Design review of a minibinder against a Chloroflexota response regulatory domain

A loop lysine, followed in the chain by a proline and a phenylalanine, is the most distinctive residue of this site. Nearby lie a cluster of acidic side chains and a helix faced with alanines and leucines. The target is a response regulatory domain-containing protein from a Chloroflexota bacterium.

Target sequence: MSRARVLLLEDDMALRGLLHEALVAEDFDVLGFENVEDLRAAAADGGGDIIVADFWGGGQRTLLDSDRQEIQDLARMLPMILLTGRIWAAETSADELGARALIRKPFDLDDLLQTVEQIVQS

Starting binder, 70 residues: QEEIKKIFMRKFKKIEKYIENNPDIEVVEEEAAMVIYSIGKEYGLSSKEVAELFRFFFKIIKEILKRKRQ

Predicted starting complex, target first:
């Protein structure tokens, strides 16, 4: 019996695979996505309990208004954890984006896993 | 396994030099992820074994970044 179902958004195949494996090792059920459209469809079908996303602001110093709106829309559908190493993360907060957590890279894998557990048990 | 960690460390040495020349954490993470993922596939590692390599990698990255700041 899995602890919860994580909808994982990450466009880099190798990193998506590693995060997938790390979550599965902790008995989470994981569905991986490389784009927002497929993630949104799965969330709308009731296909998950939490979103973990590493996606927005590739080379950008600030989030585009469209990216901010996209994050906020997804966060209204499901609890959301954002992962990022980008500068924009220092100029905003999880609350401003509607997310439950904003985790900056480099991060401790155990901190991510604990955050997922805390959110799904609340 | 000791042999898997040794293989990882040999491949990671190239990434360490890259970090010294280009400190973009997103690029470093993606390069390291590819190395770990390929080792996991090549040697048939379990999810728990892959997660342990992932943890090992983050310890190394944190140590490199700490040294670079000094």
């Amino acid at each position: 019996m899995s602890r919860a179902r994580v909808l994982l958004l990450e466009d880099d195949m190798a990193l998506r695979g590693l995060l997938h494996e790390a979550l599965v090792a902790e008995d989470f059920d994981v569905l991986g996505f490389e784009n927002v459209e497929d993630l949104r469809a799965a969330a709308a079908d009731g296909g998950g309990d939490i979103i973990v996303a590493d996606f927005w602001g590739g080379g950008q110093r600030t989030l585009l208004d469209s990216d901010r709106q996209e994050i906020q829309d997804l966060a209204r559908m499901l609890p959301m954890i954002l992962l990022t190493g980008r500068i924009w993360a220092a100029e905003t907060s999880a609350d401003e984006l509607g997310a439950r957590a904003l985790i900056r890279k480099p991060f401790d894998l155990d901190d991510l896993l604990q955050t997922v557990e805390q959110i799904v048990q609340s | 396994q000791e042999e898997i960690k040794k293989i990882f460390m040999r491949k990671f040495k190239k990434i360490e030099k890259y970090i010294e020349n280009n400190p973009d954490i997103e690029v470093v993470e993606e390069e390291a992820a590819m190395v770990i993922y390929s080792i996991g596939k090549e040697y048939g590692l379990s999810s728990k074994e892959v997660a342990e390599l992932f943890r090992f990698f983050f310890k190394i990255i944190k140590e490199i970044l700490k040294r670079k700041r000094q």

All structures and outcomes here come from computational predictions assessed at the interface, and none is measured.

The binder starts out meeting the target mainly through its second and third helices. Helix 2 runs from the target's G85, R86 and K105 toward its A14, L15 and L18, while helix 3 reaches the target's E21, A22, F107 and L109. Each step mutates the working design, meaning the best one so far, and is compared with it.

Step 1, F to W at position 58, is likely an improvement. This helix 3 phenylalanine rests against target F107 alone, whereas tryptophan spans target K105, P106 and F107. Binder F54 also picks up target L15 and leaves A22, and binder I25 loses target K105 and P106. The larger ring probably helps by covering more of the loop. W58 is carried forward.

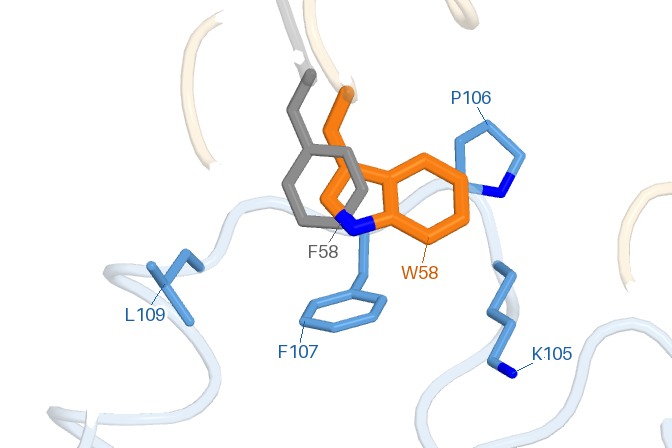
F to W at position 58, with the old side chain in gray, the new one in orange, and target K105, P106, F107 and L109 in blue. Here and below, any dashes link polar atoms that lie close in one sampled model; only those that persist from model to model count as bonds in the text.

In step 2, A to P at position 51 is expected to weaken the complex greatly. The alanine sits against target A22, but the proline variant cannot be placed on the target with confidence, so its contacts are unknown. Proline lacks the backbone hydrogen that a helix relies on, and it plausibly distorts helix 3 here. A51 stays.

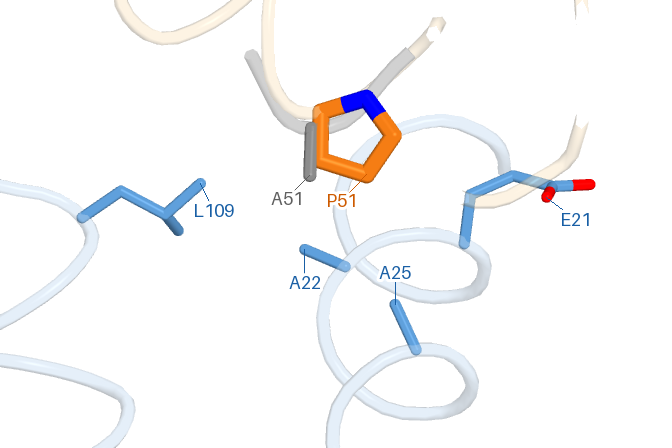
A to P at position 51, with target E21, A22, A25 and L109.

Step 3, V to I at position 50, brings no predicted gain and no loss. Both side chains lean on target E21 from helix 3, so the extra carbon finds no new partner. Elsewhere, binder Y37 loses contact with target M13. The working design keeps valine.

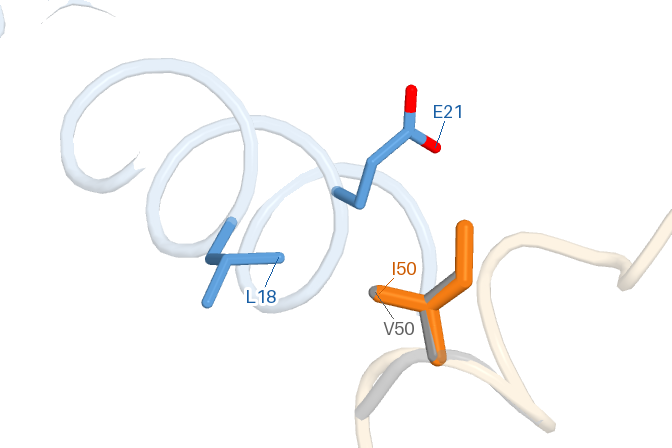
V to I at position 50, beside target L18 and E21.

In step 4, grafting E to K at position 26 and K to Y at position 48 onto the working design sharply loosens its predicted grip. Binder E26, in helix 2, forms a salt bridge with target K105, hydrogen-bonds to the G85 backbone and lies against R86. Lysine trades all of this for a salt bridge with target D54. In helix 3, Y48 only grazes target A25, which K48 rests on. The charge reversal beside the target's K105 and R86 seems the likelier cause, though the mutations are not tested apart. Neither is kept.

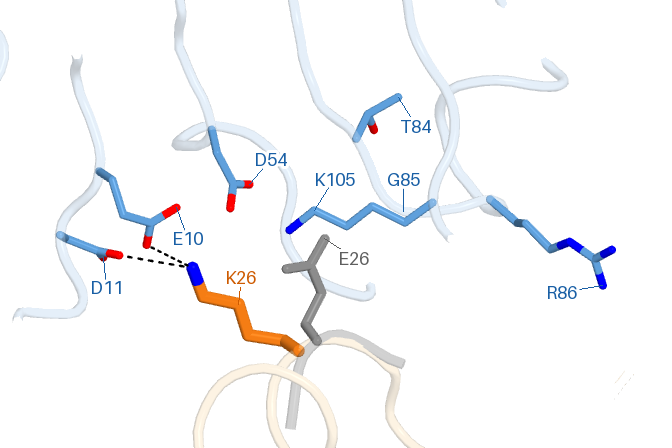
E to K at position 26, among target residues including D54, G85, R86 and K105.

The step 5 variant, E to T at position 29 with F to Y at position 54, is predicted to bind more avidly than the working design. In helix 2, threonine retains the contacts with target L15 and K105, giving up a salt bridge to K105 but also removing a negative charge near target D54. In helix 3, tyrosine keeps target L18 and L109, leaves L15 and L19, and gains F107, including a hydrogen bond to its backbone. Binder D24 loses its salt bridge with target R86. Less repulsion, the new hydrogen bond or both may explain the gain, and both mutations are carried forward.

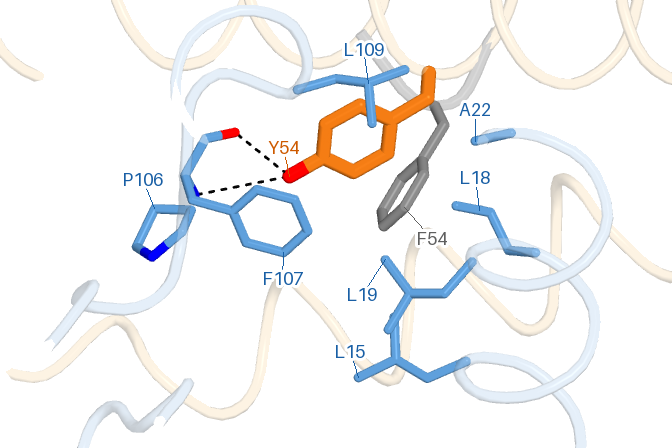
F to Y at position 54, with target residues including L15, L18, F107 and L109.

Step 6 pairs K to R at position 48 with W to Y at position 58, and the computed affinity comes out even with the working design. Either basic residue at 48 only brushes target A25. Tyrosine at 58 covers target P106, F107 and D108, just as tryptophan now does, and binder F57 gains contact with target P106. The similar coverage may explain the tie. K48 and W58 remain.

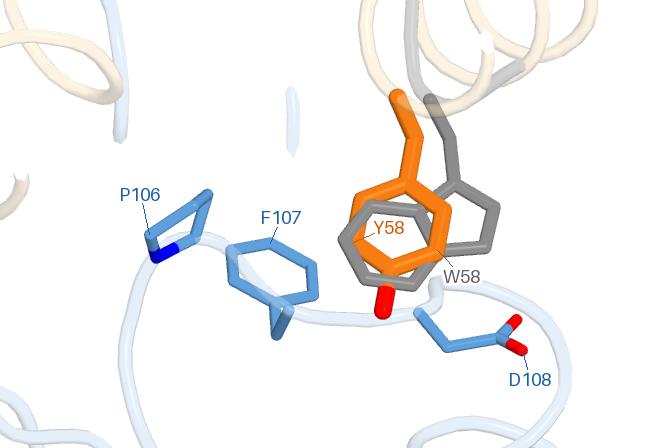
W to Y at position 58, against target P106, F107 and D108.

Step 7, I to P at position 25, is predicted to be an advance. Isoleucine touches target P106, while proline settles against G85 and K105. Next door, binder E26 moves its hydrogen bond from the target's R86 backbone to that of G85 and gains packing against K105, though it also nears the acidic D54. Position 25 is at the start of helix 2, where proline fits far more easily than inside a helix, and its rigidity may help to position E26. P25 joins the working design.

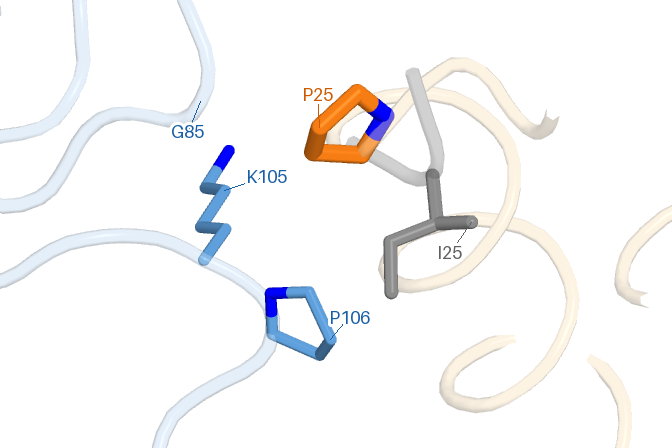
I to P at position 25, with target G85, K105 and P106.

In step 8, M to K at position 34 is expected to leave the strength of the complex unchanged. The helix 2 methionine skims target A14, and lysine makes fuller contact with it. An alanine offers little surface and no partner for a charge, which may be why this adds nothing. M34 stays.

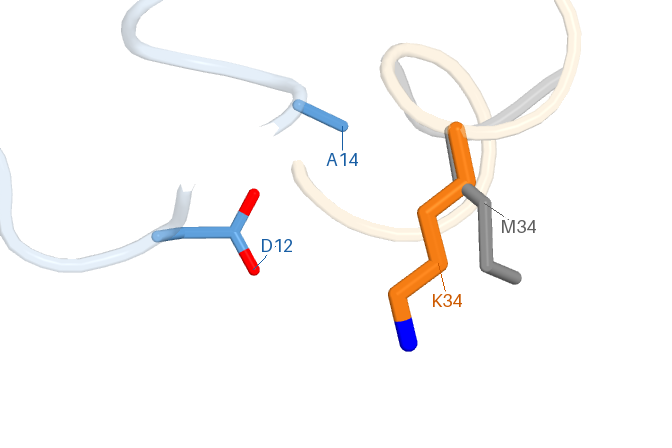
M to K at position 34, near target D12 and A14.

Step 9 combines V to I at position 28 with A to G at position 33, for neither gain nor loss in modelled binding. Both sit in helix 2. Isoleucine reaches target P106, where valine has no consistent contact. Alanine fits against target A14 and L15, whereas glycine only grazes A14 and L18. The effects could cancel, or both could be small. Neither mutation is adopted.

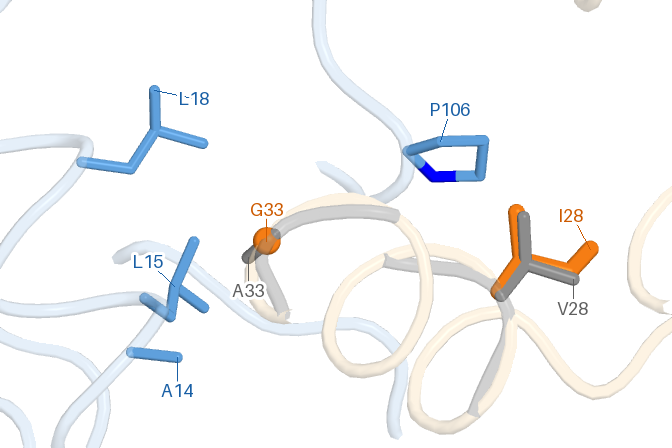
V to I at position 28 and A to G at position 33, with target A14, L15, L18 and P106.

In step 10, introducing I to A at position 36 loosens the working design's predicted hold on the target. Both residues make only glancing contact with target L18, so the direct contacts do not explain the result. Elsewhere, binder A33 and Y37 lose target A14, and binder R55 loses its salt bridge with target E26, while binder T29 and Y37 gain target F107 and E21, respectively. This rearrangement suggests that the bulk of isoleucine helps to seat helix 2. I36 is retained.

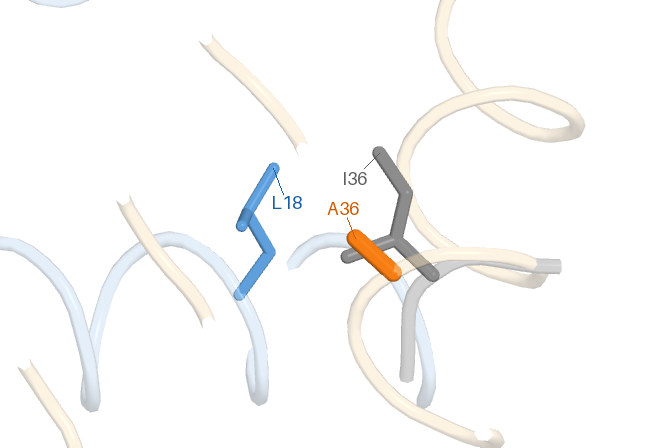
I to A at position 36, beside target L18.

The step 11 variant, E to V at position 20, is expected to bind about as well as the working design. The position lies in helix 1, and neither side chain makes lasting contact with the target, so the lost charge presumably matters little to the interface. E20 stays.

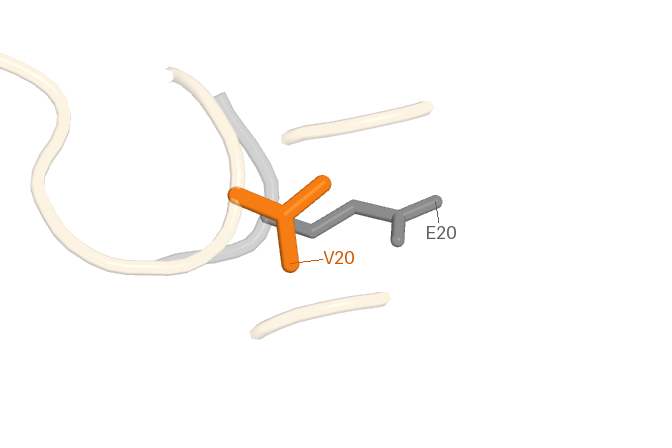
E to V at position 20, with no target residue near enough to draw.

Step 12 makes K to M at position 48 and W to Y at position 58, and its predicted affinity comes out level with the working design. Lysine rests on target A25, which methionine scarcely reaches, and tyrosine again matches tryptophan on target P106, F107 and D108. The charge at 48 appears dispensable, at least in this pairing. Neither mutation is kept.

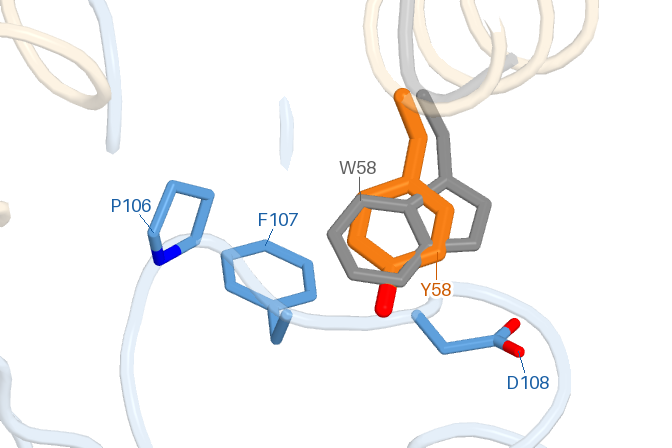
W to Y at position 58, alongside target P106, F107 and D108.

Step 13, E to G at position 30, is likely a wash. This helix 2 glutamate lies against target D12, with its charge close to both D12 and E10. Glycine removes the repulsion but hardly touches D12. Lost packing and glycine's poor fit to helices may offset the electrostatic relief. E30 remains.

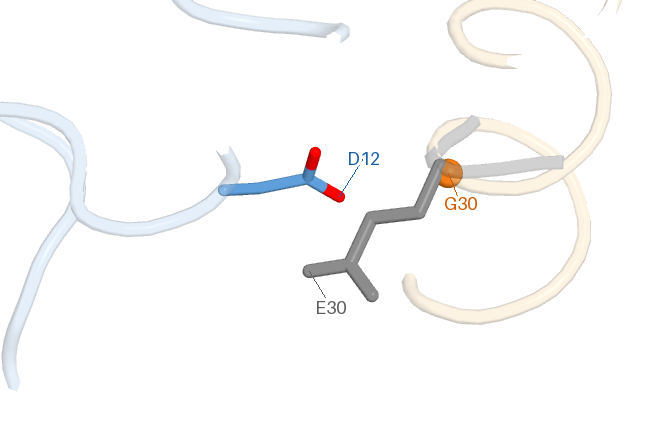
E to G at position 30, next to target D12.

In step 14, T to V at position 29 is expected to make the complex neither stronger nor weaker. Valine has nearly the shape of threonine, keeps target L15 and K105, and adds P106. The threonine hydroxyl therefore seems unnecessary, and the added contact brings no evident benefit. T29 stays.

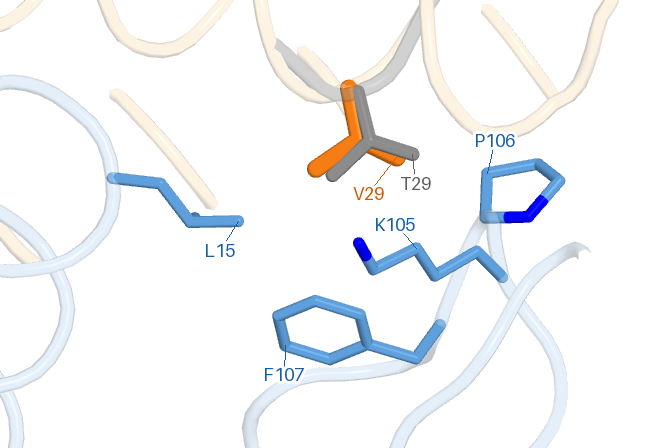
T to V at position 29, with target L15, K105, P106 and F107.

In step 15, E to D at position 26 yields no computed gain or loss. The shorter acid preserves the salt bridges with target R86 and K105 and the hydrogen bond to the G85 backbone, which probably accounts for the tie. Binder D24 regains its bridge to target R86, but binder E30 approaches the acidic target D11 and D54, and binder R55 loses its bridge to target E26. The glutamate is retained.

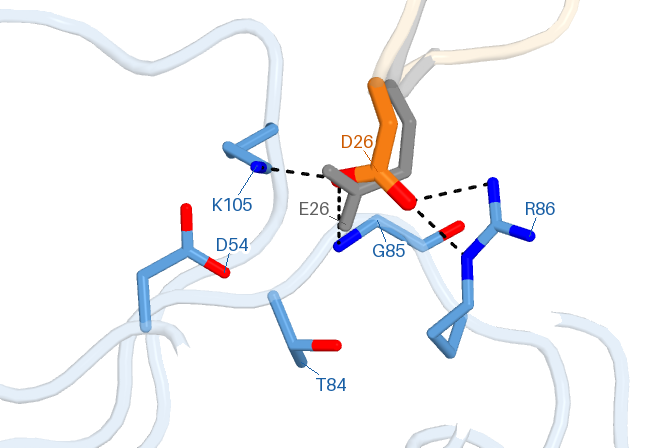
E to D at position 26, with target D54, T84, G85, R86 and K105.

In step 16, adding W to Y at position 58 and R to A at position 69 leaves the working design's modelled grip unchanged. Tyrosine once more lies on the same target residues as tryptophan, P106, F107 and D108. Position 69, at the far end of helix 3, has no stable target contact with either side chain. Neither mutation is carried forward.

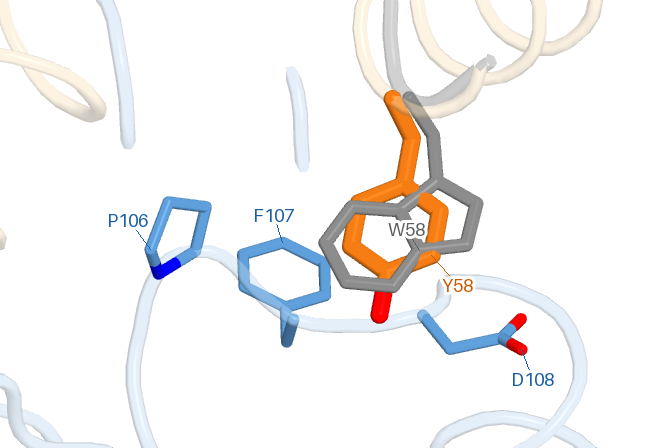
W to Y at position 58, facing target P106, F107 and D108.

The best design overall carries I to P at position 25, E to T at position 29, F to Y at position 54 and F to W at position 58. It is predicted to bind far better than the starting design, and its interface is modelled with confidence.

Final sequence: QEEIKKIFMRKFKKIEKYIENNPDPEVVTEEAAMVIYSIGKEYGLSSKEVAELYRFFWKIIKEILKRKRQ

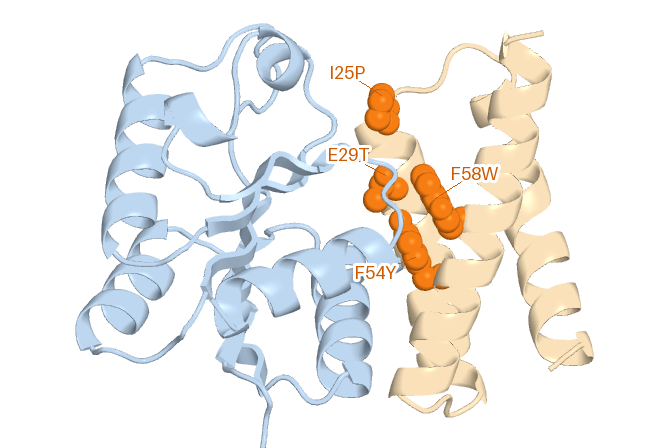
The whole final complex, with the target in pale blue, the binder in pale orange and side chains that differ from the start as orange spheres.

The predictions favor a binder that engages the target's K105 to D108 loop from both helices. On helix 2, they favor proline over isoleucine at 25 and an acid, E or D, at 26 to meet target R86 and K105. At 29, the small uncharged T and V do equally well. On helix 3, they favor tryptophan over phenylalanine at 58, where tyrosine looks comparable to tryptophan but is tested only alongside other mutations. Tyrosine at 54 offers a hydrogen bond to the target's F107 backbone, although its benefit cannot be separated from that of T29.

Binder A33, Y37, S47, V50, A51 and R55 supply most of the remaining contact with the target's helices, while positions 20, 30, 34 and 50 tolerate the single mutations tried. The predictions argue against proline inside helix 3 at 51, against trimming I36 to alanine despite its light contact and, on the evidence of a paired mutation, against a positive charge at binder position 26.